# Mutating a minibinder against a bacterial glucuronosyltransferase

The target is a glucuronosyltransferase from Alphaproteobacteria, or possibly one domain of it.

Target sequence: MARDRTTILAAASAGSYWDELMLLAPTLGLSDVLYATTDLDAAQRSGVMNAAKLPDCSFSRPFSAIRCAAAAARLVLKHRPGVVISTGGAPGLLCLVAGRMIGARTLWIDSMVFSTQMSRCGKLALTVAHECWVQWEHLAQGDRPRYFGSVV

Starting binder sequence: SDTVFGLTDEELNILYKVFKFFVKDGAADDDANAPLTFEEAKEILKKTDPKGPEGFSKALKKYL

Co-folded model of the target and the binder:
Amino acid sequence: MARDRTTILAAASAGSYWDELMLLAPTLGLSDVLYATTDLDAAQRSGVMNAAKLPDCSFSRPFSAIRCAAAAARLVLKHRPGVVISTGGAPGLLCLVAGRMIGARTLWIDSMVFSTQMSRCGKLALTVAHECWVQWEHLAQGDRPRYFGSVV
Amino acid sequence: SDTVFGLTDEELNILYKVFKFFVKDGAADDDANAPLTFEEAKEILKKTDPKGPEGFSKALKKYL
């Protein structure tokens, strides 16, 4: 039997988005996974010793978005993941965009903290990512975004 | 080299939408607009979400 091997890039900004990504880690760990985040100390405290660093993005500093986009592109080109997944944050969104450019499958999982409407990054992900999921049933609109439950 | 990506028209359109999101549309900080904290969302979903994390995990395994 041939075994499928897919490298997953799983990216999220530090804080709640990273905590949600860590709830998915048992499932993601069934595959080859590379984690990326904005706070490597927080990643190490959650048990991820080899996460890649992503710069923060700030709208008050437009060059920070360019720097983050460059870092995301470099990471994706170096590792060439077959799947890119993010649970939140603009750095994670930029990883999805970079993944899309090289033909990776892309999944946005909108954070559970957005109970009334998708996050702004999530709304952009509706036009960029192959799949967009929400964690609140009332936010699903057919298949885009779609609802399968929550990470908790 | 100026050919870092070798982009199609669709890929250029995606990059334009991303650029517009960060620069022209003034995308607000998502964290500041979140109606719930992580702990609040967790407590509500644990009590009210009929699928729970098993449904989510199954869907994610299938996607992977």
């Amino acid at each position: 039997m041939a075994r499928d091997r897919t490298t997953i890039l799983a990216a999220a900004s530090a804080g709640s988005y990273w905590d949600e990504l860590m709830l998915l880690a048992p499932t993601l760990g069934l595959s080859d996974v590379l984690y990326a985040t904005t706070d490597l100390d927080a990643a190490q405290r959650s048990g991820v010793m080899n996460a890649a660093k992503l710069p923060d993005c700030s709208f008050s500093r437009p060059f920070s978005a360019i720097r983050c986009a460059a870092a995301a592109a470099r990471l994706v080109l170096k590792h060439r993941p077959g799947v890119v997944i993010s649970t939140g944050g603009a750095p994670g969104l930029l990883c999805l965009v970079a993944g899309r450019m090289i033909g990776a499958r892309t999944l946005w999982i909108d954070s559970m903290v957005f109970s009334t409407q998708m996050s702004r990054c999530g709304k952009l992900a509706l036009t960029v990512a192959h799949e967009c999921w929400v964690q609140w049933e009332h936010l699903a609109q057919g298949d885009r975004p779609r609802y399968f439950g929550s990470v908790v | 080299s100026d050919t870092v990506f070798g982009l199609t028209d669709e890929e250029l359109n995606i990059l334009y939408k991303v650029f517009k999101f960060f620069v022209k549309d003034g995308a607000a900080d998502d964290d500041a607009n979140a109606p719930l904290t992580f702990e609040e969302a967790k407590e509500i979903l644990k009590k009210t979400d009929p699928k729970g994390p098993e449904g989510f995990s199954k869907a994610l395994k299938k996607y992977l």

All structures here are predictions, and every effect rests on a computed score for the interface, not a measurement.

## 1. A27->D and L60->M

The starting binder is the first reference. Its loop residue A27 grazes target F59, while L60, in helix 3, lies against target L24, T27, L28 and W133. Together, A27->D and L60->M are predicted to be neutral, so the reference stays.

The D27 backbone hydrogen-bonds to target R120. M60 keeps leucine's partners and adds target I85 and L107, suggesting that this largely nonpolar patch accepts either greasy side chain.

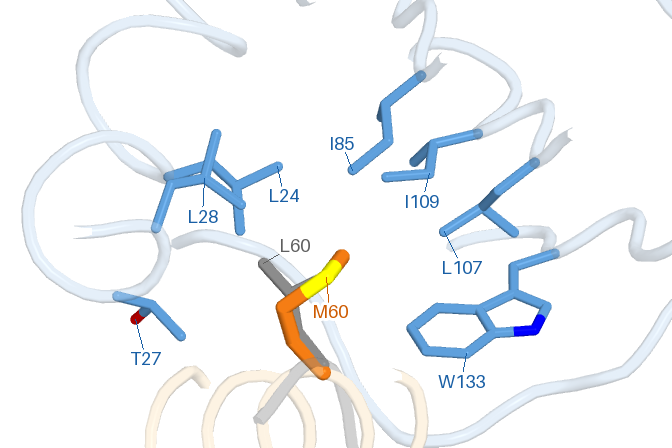
L60->M beside target L24, L28, I85, L107 and W133, with the old side chain gray, the new one orange and target residues blue. Only one of the repeated predictions is pictured each time, with dashes for its possible hydrogen bonds; the description keeps to bonds found in a majority of the models.

## 2. D30->A and L64->E

Binder loop residue D30 rests on target F114, S119 and R120 and hydrogen-bonds to the backbone of R120 and C121. The terminal L64 touches target I8 and L28, and its backbone bonds to R105. With D30->A and L64->E, the mutant scores far below the reference.

Both new residues barely reach the target, and binder Y63 loses its hydrogen bonds to target R105 and T106. A new salt bridge from binder D25 to target R120 does not compensate. Removing a backbone-binding carboxylate and placing a charge beside nonpolar residues are both plausible causes.

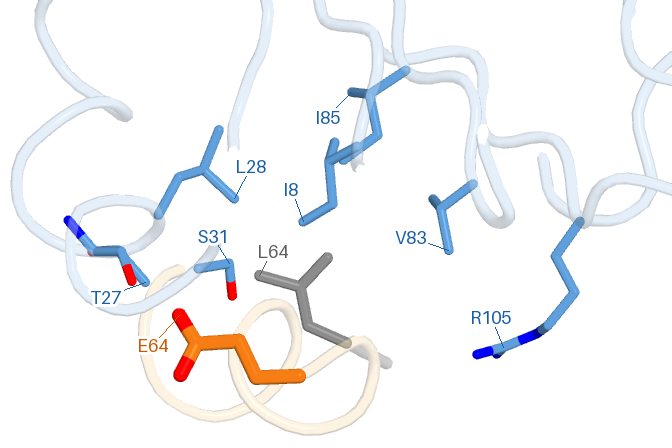
L64->E with target I8, T27, L28, S31 and R105.

## 3. F21->Y and A34->L

F21, in binder helix 1, meets target R120, C121 and L124, and loop residue A34 sits on target V113 and F114. F21->Y with A34->L is predicted to destabilize the complex and is dropped.

Y21 retains only target L124. L34 keeps alanine's partners, but nearby binder L36 loses its packing and backbone hydrogen bond with target V113. The added hydroxyl may fit poorly, or the larger leucine may displace the loop.

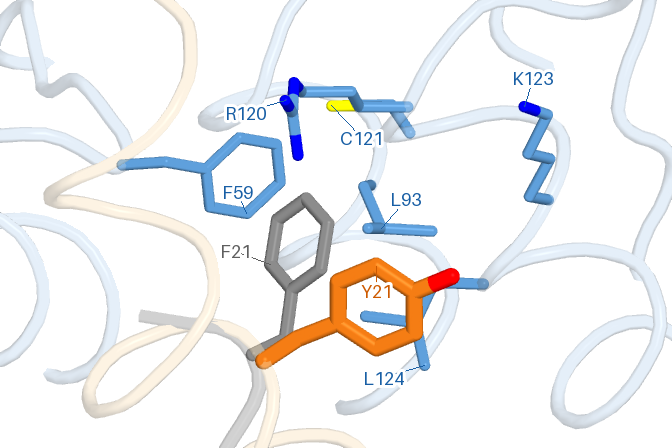
F21->Y with target R120, C121 and L124.

## 4. L45->T and F56->Q

L45, in binder helix 2, covers target M112, W136, S150 and V152. F56, in helix 3, contacts target L24, I109, W133 and G149 through V151, with a backbone bond to F148. The combination of L45->T and F56->Q is predicted to bind more weakly and is discarded.

T45 no longer reaches target W136 or S150. Q56 gains a hydrogen bond to the target's G149 backbone but gives up L24 and I109. The lost nonpolar packing probably outweighs that bond.

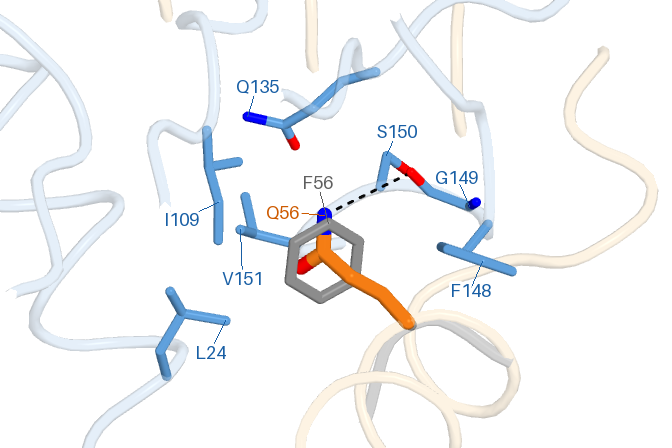
F56->Q with target L24, I109 and F148 through V151.

## 5. L36->M and L60->F

Binder loop residue L36 touches target V113, S115 and W136 and shares a backbone hydrogen bond with V113. L60 occupies the patch around target L24, L28 and W133. L36->M plus L60->F scores level with the reference, which is retained.

M36 preserves the packing but not the bond. F60, like methionine earlier, extends to target I85 and L107, while binder Y63 loses its bond to target T106. Position 60 seems to have room for bulk without clearly rewarding it.

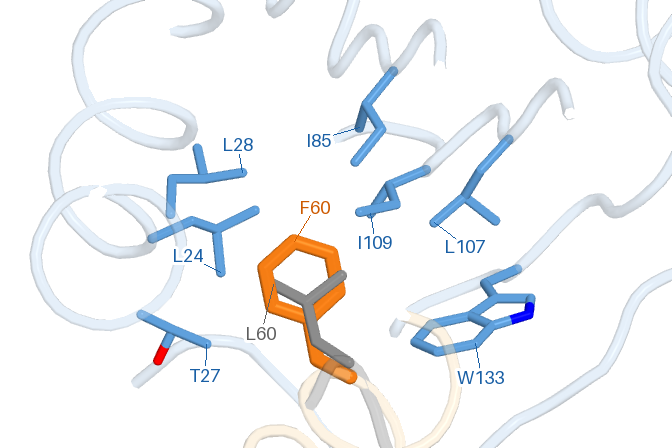
L60->F with target L24, L28, I85, L107 and W133.

## 6. K17->R and A27->I

K17, in binder helix 1, only brushes target L124 and T127, much as A27 brushes target F59. The predicted effect of K17->R and A27->I is neutral, and neither is kept.

R17 hydrogen-bonds to the side chain and backbone of target T127, and I27 leans on target R120. Meanwhile, binder F21 loses target C121 and binder F22 loses target A90, which may cancel the gains.

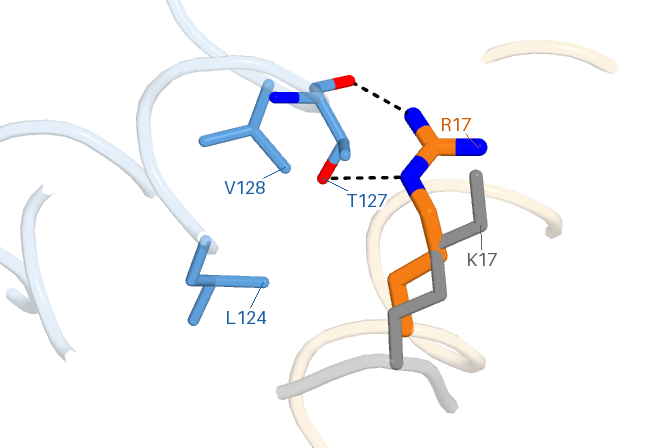
K17->R with target L124, T127 and V128.

## 7. I14->M and D29->Y

Binder I14, in helix 1, packs against target R100 and V128, and loop residue D29 makes glancing contact with target F59. I14->M and D29->Y leave predicted stability about the same, so the reference stands.

M14 has the same partners as isoleucine, consistent with a conservative swap. Y29 picks up target R120, while binder E11 slips off target M101.

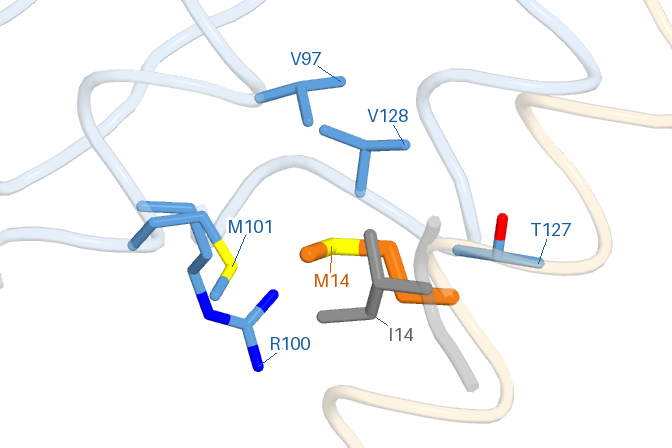
I14->M with target R100, M101 and V128.

## 8. D31->Q and L45->Q

In the binder's loop, D31 touches and hydrogen-bonds to target Y17. L45 lies across target M112, W136, S150 and V152. Carrying D31->Q and L45->Q, the mutant scores about the same as the reference and is set aside.

Q31 stays on target Y17 and bonds to the backbone of A14 and S16. Q45 loses target M112 but keeps the other partners and bonds to the Q135 backbone. Position 45 apparently tolerates a polar group on a long enough side chain, although Q31 could mask a cost.

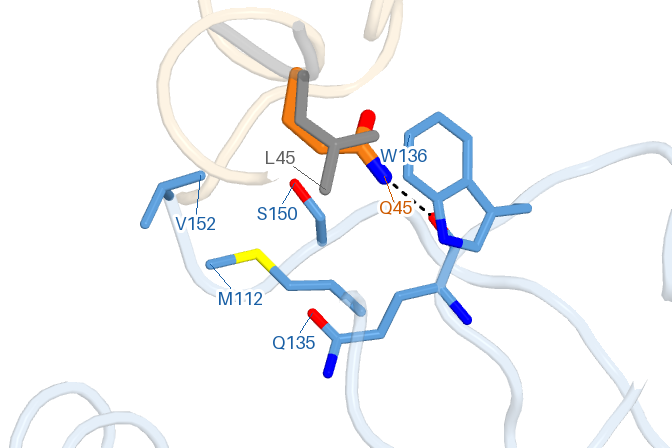
L45->Q with target M112, Q135, W136, S150 and V152.

## 9. F22->H and L60->P

F22, in binder helix 1, nestles among target F59, A65, A90 and L94. L60 anchors helix 3 on target L24, T27, L28 and W133. F22->H with L60->P is predicted to be strongly deleterious and is rejected.

The mutant has no reliable modelled placement, so contacts cannot explain the result. Histidine brings polarity to a hydrophobic site, and proline, lacking a backbone NH, tends to break helices. Either could be responsible.

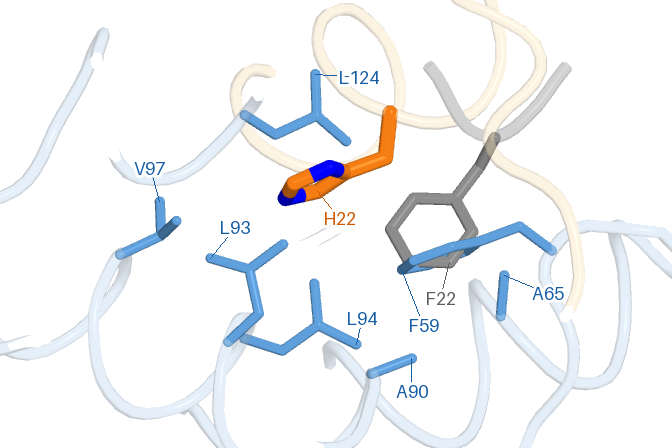
F22->H with target F59, A65, A90 and L94.

## 10. K42->V and A59->M

Binder K42, in helix 2, touches target V152, and A59, in helix 3, sits against target W133 and F148. No clear change in predicted binding follows from K42->V and A59->M, and the reference remains.

V42 contacts target M112 instead, and M59 keeps only target F148. The extra hydrophobicity seems to rearrange the packing without improving it.

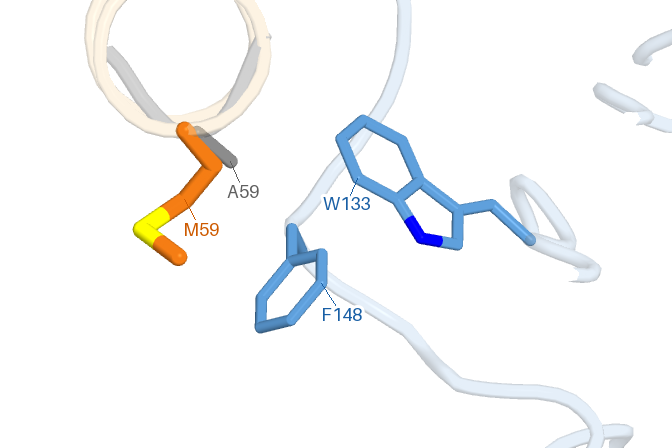
A59->M with target W133 and F148.

## 11. E11->Q and F56->L

E11, in binder helix 1, rests on target M101. F56 fills the space between target L24, I109, W133 and the F148 to V151 loop. E11->Q and F56->L are together predicted to stabilize the complex, and this mutant becomes the reference.

Q11 adds a hydrogen bond to the target's M101 backbone, which an amide can donate and a carboxylate cannot. L56 keeps all of phenylalanine's partners except target I109, and binder G52 gains a backbone bond with target S150. Unlike glutamine, leucine keeps position 56 nonpolar, and its smaller size may let the backbones settle closer. Neither mutation can be credited alone.

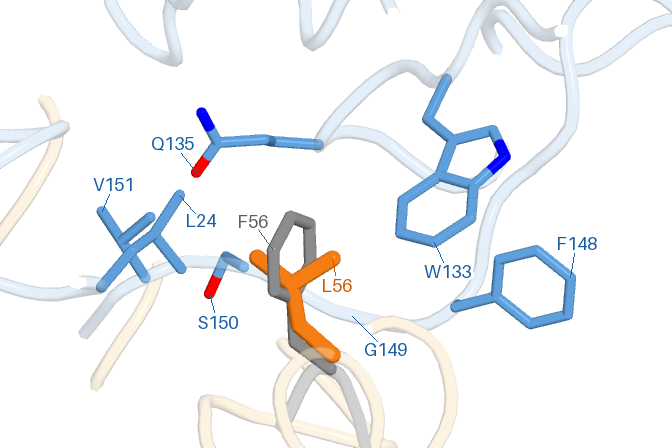
F56->L with target L24, W133 and F148 through V151.

## 12. L36->W and A41->F

Binder L36 holds its loop against target V113, S115 and W136, while the small A41, in helix 2, faces target M112. Introducing L36->W and A41->F is predicted to destabilize the complex severely, so both are discarded.

No dependable binding arrangement emerges, leaving no contacts to interpret. Two large rings probably overcrowd this region, though one might suffice.

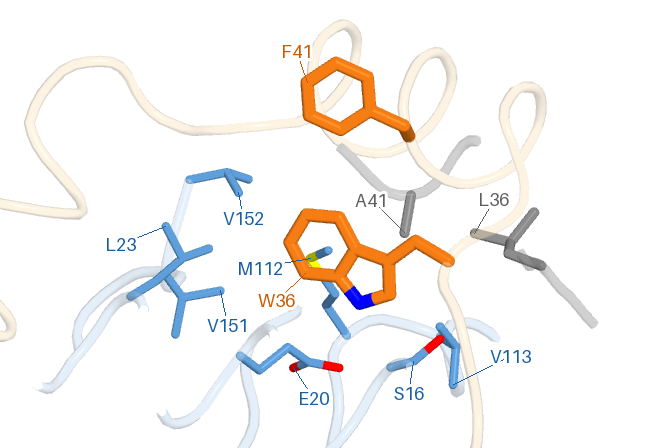
L36->W and A41->F laid onto the reference's pose, with target E20, L23, M112, V113 and V152.

## 13. D49->S and P53->K

Binder loop residue D49 hydrogen-bonds to target Y147 and to the side chain and backbone of S150. P53, in helix 3, touches target V152. The mutant with D49->S and P53->K scores on a par with the reference and does not replace it.

S49 keeps the side-chain bonds but loses the one to the target backbone. K53 gains a backbone bond with target V152, plausibly because proline's removal frees an NH. These changes may offset each other.

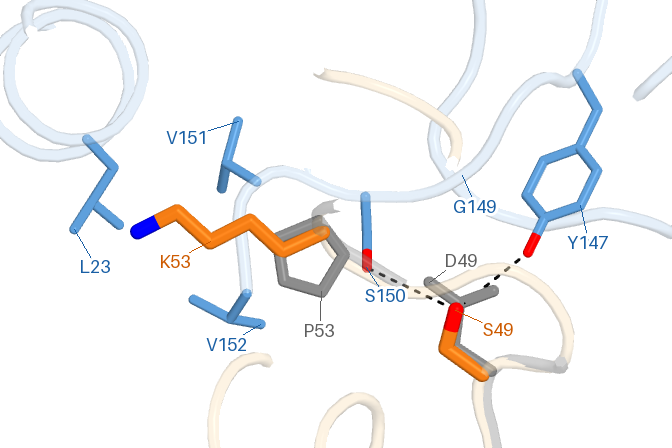
D49->S and P53->K with target Y147, S150 and V152.

## 14. V23->F and P53->I

V23, in binder helix 1, has no consistent contact with the target, and P53 touches only target V152. With V23->F and P53->I, the binder is predicted to bind more tightly and becomes the new reference.

F23 reaches a hydrophobic patch formed by target P62, F63 and I66. I53 packs against target L23, V151 and V152 and makes backbone bonds with S150 and V152. Lysine also bonded to V152, so the added nonpolar packing at one or both positions is the likelier source of the gain. Binder D25 and D29 also gain hydrogen bonds to target R120 and F59, respectively.

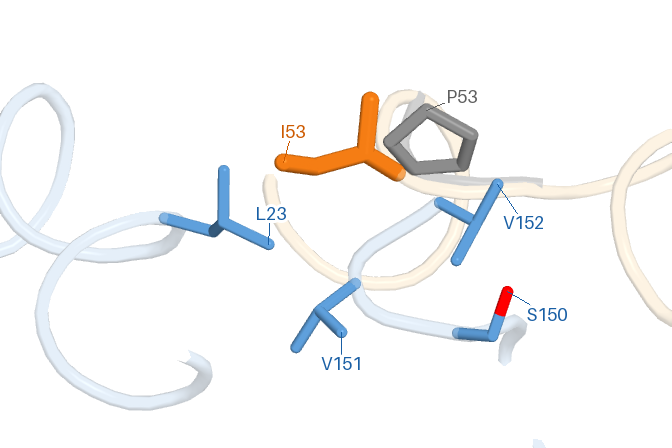
P53->I with target L23, S150, V151 and V152.

## 15. P35->D and L64->I

Binder loop residue P35 lies on target V113 and F114, and L64 on target I8 and L28. P35->D and L64->I are predicted to be neutral as a pair and are not adopted.

D35 trades proline's packing for hydrogen bonds to target V113, S115 and T116, while binder L36 stops packing against V113. I64 keeps leucine's partners, unlike the earlier glutamate, which fits a preference for a nonpolar residue here.

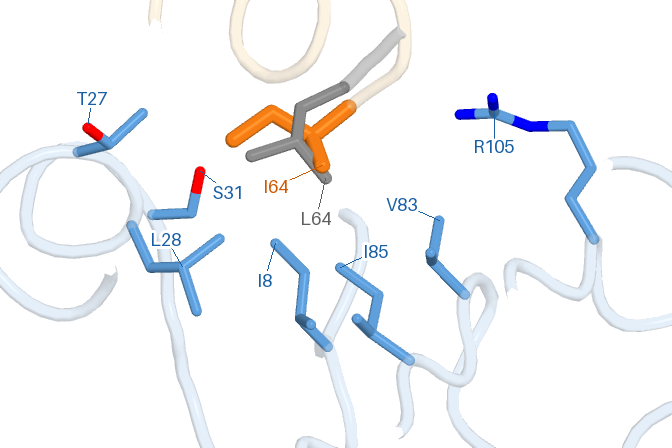
L64->I with target I8 and L28.

## 16. F21->M and F22->I

In the current reference, binder F21 contacts target F59, L93, R120, C121 and L124, while F22 contacts target F59, A65, A90 and L94. F21->M with F22->I scores below the reference and is rejected.

M21 retains only target F59 and L124. I22 gains target P62 but loses A90 and L94, and binder D25 and D29 lose their recently gained bonds. Both replacements are hydrophobic, so the size and shape of one or both rings probably matter.

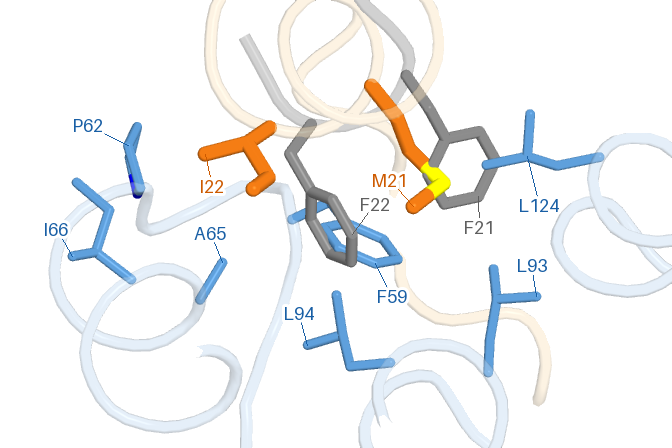
F21->M and F22->I with target F59, A65, L93, L94 and L124.

## The resulting binder

Mutant 14 is the best overall, carrying E11->Q, V23->F, P53->I and F56->L. It scores far above the starting binder, and its interface is predicted with confidence.

Final binder sequence: SDTVFGLTDEQLNILYKVFKFFFKDGAADDDANAPLTFEEAKEILKKTDPKGIEGLSKALKKYL

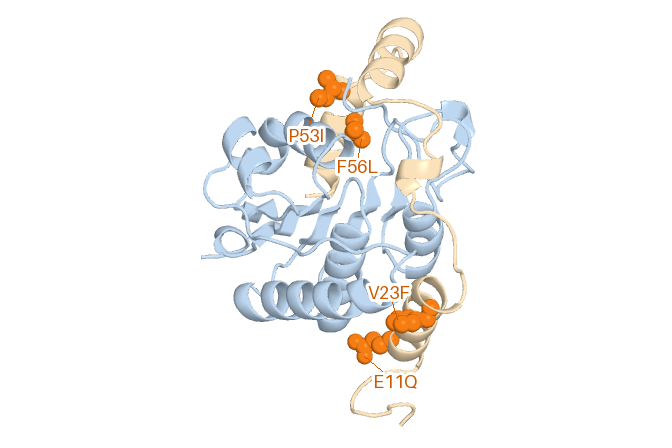
The final complex, with the target pale blue, the binder pale orange and the side chains that differ from the start as orange spheres.

## What this target wants from a binder

The predictions favor hydrophobic anchors of the right shape, though paired mutations leave individual contributions uncertain. On helix 1, they favor phenylalanines at binder positions 21 to 23, covering the surface around target F59, F63, L94 and L124, with Q11 donating a hydrogen bond to target M101. On helix 3, they favor I53 and L56 against the target's F148 to V152 loop. Binder position 60 accepts leucine, methionine or phenylalanine, and position 64 leucine or isoleucine.

Between these helices, the favored designs keep binder D30 bonded to the backbone of target R120 and C121, a medium-sized nonpolar residue at 36, a small one at 41 and a long side chain at 45. Additional hydrogen bonds often bring no predicted gain when packing is lost.

The predictions argue against polar or smaller replacements at binder positions 21 and 22, glutamine at 56, proline at 60, large rings at 36 and 41 together, and losing D30 while adding a charge at 64.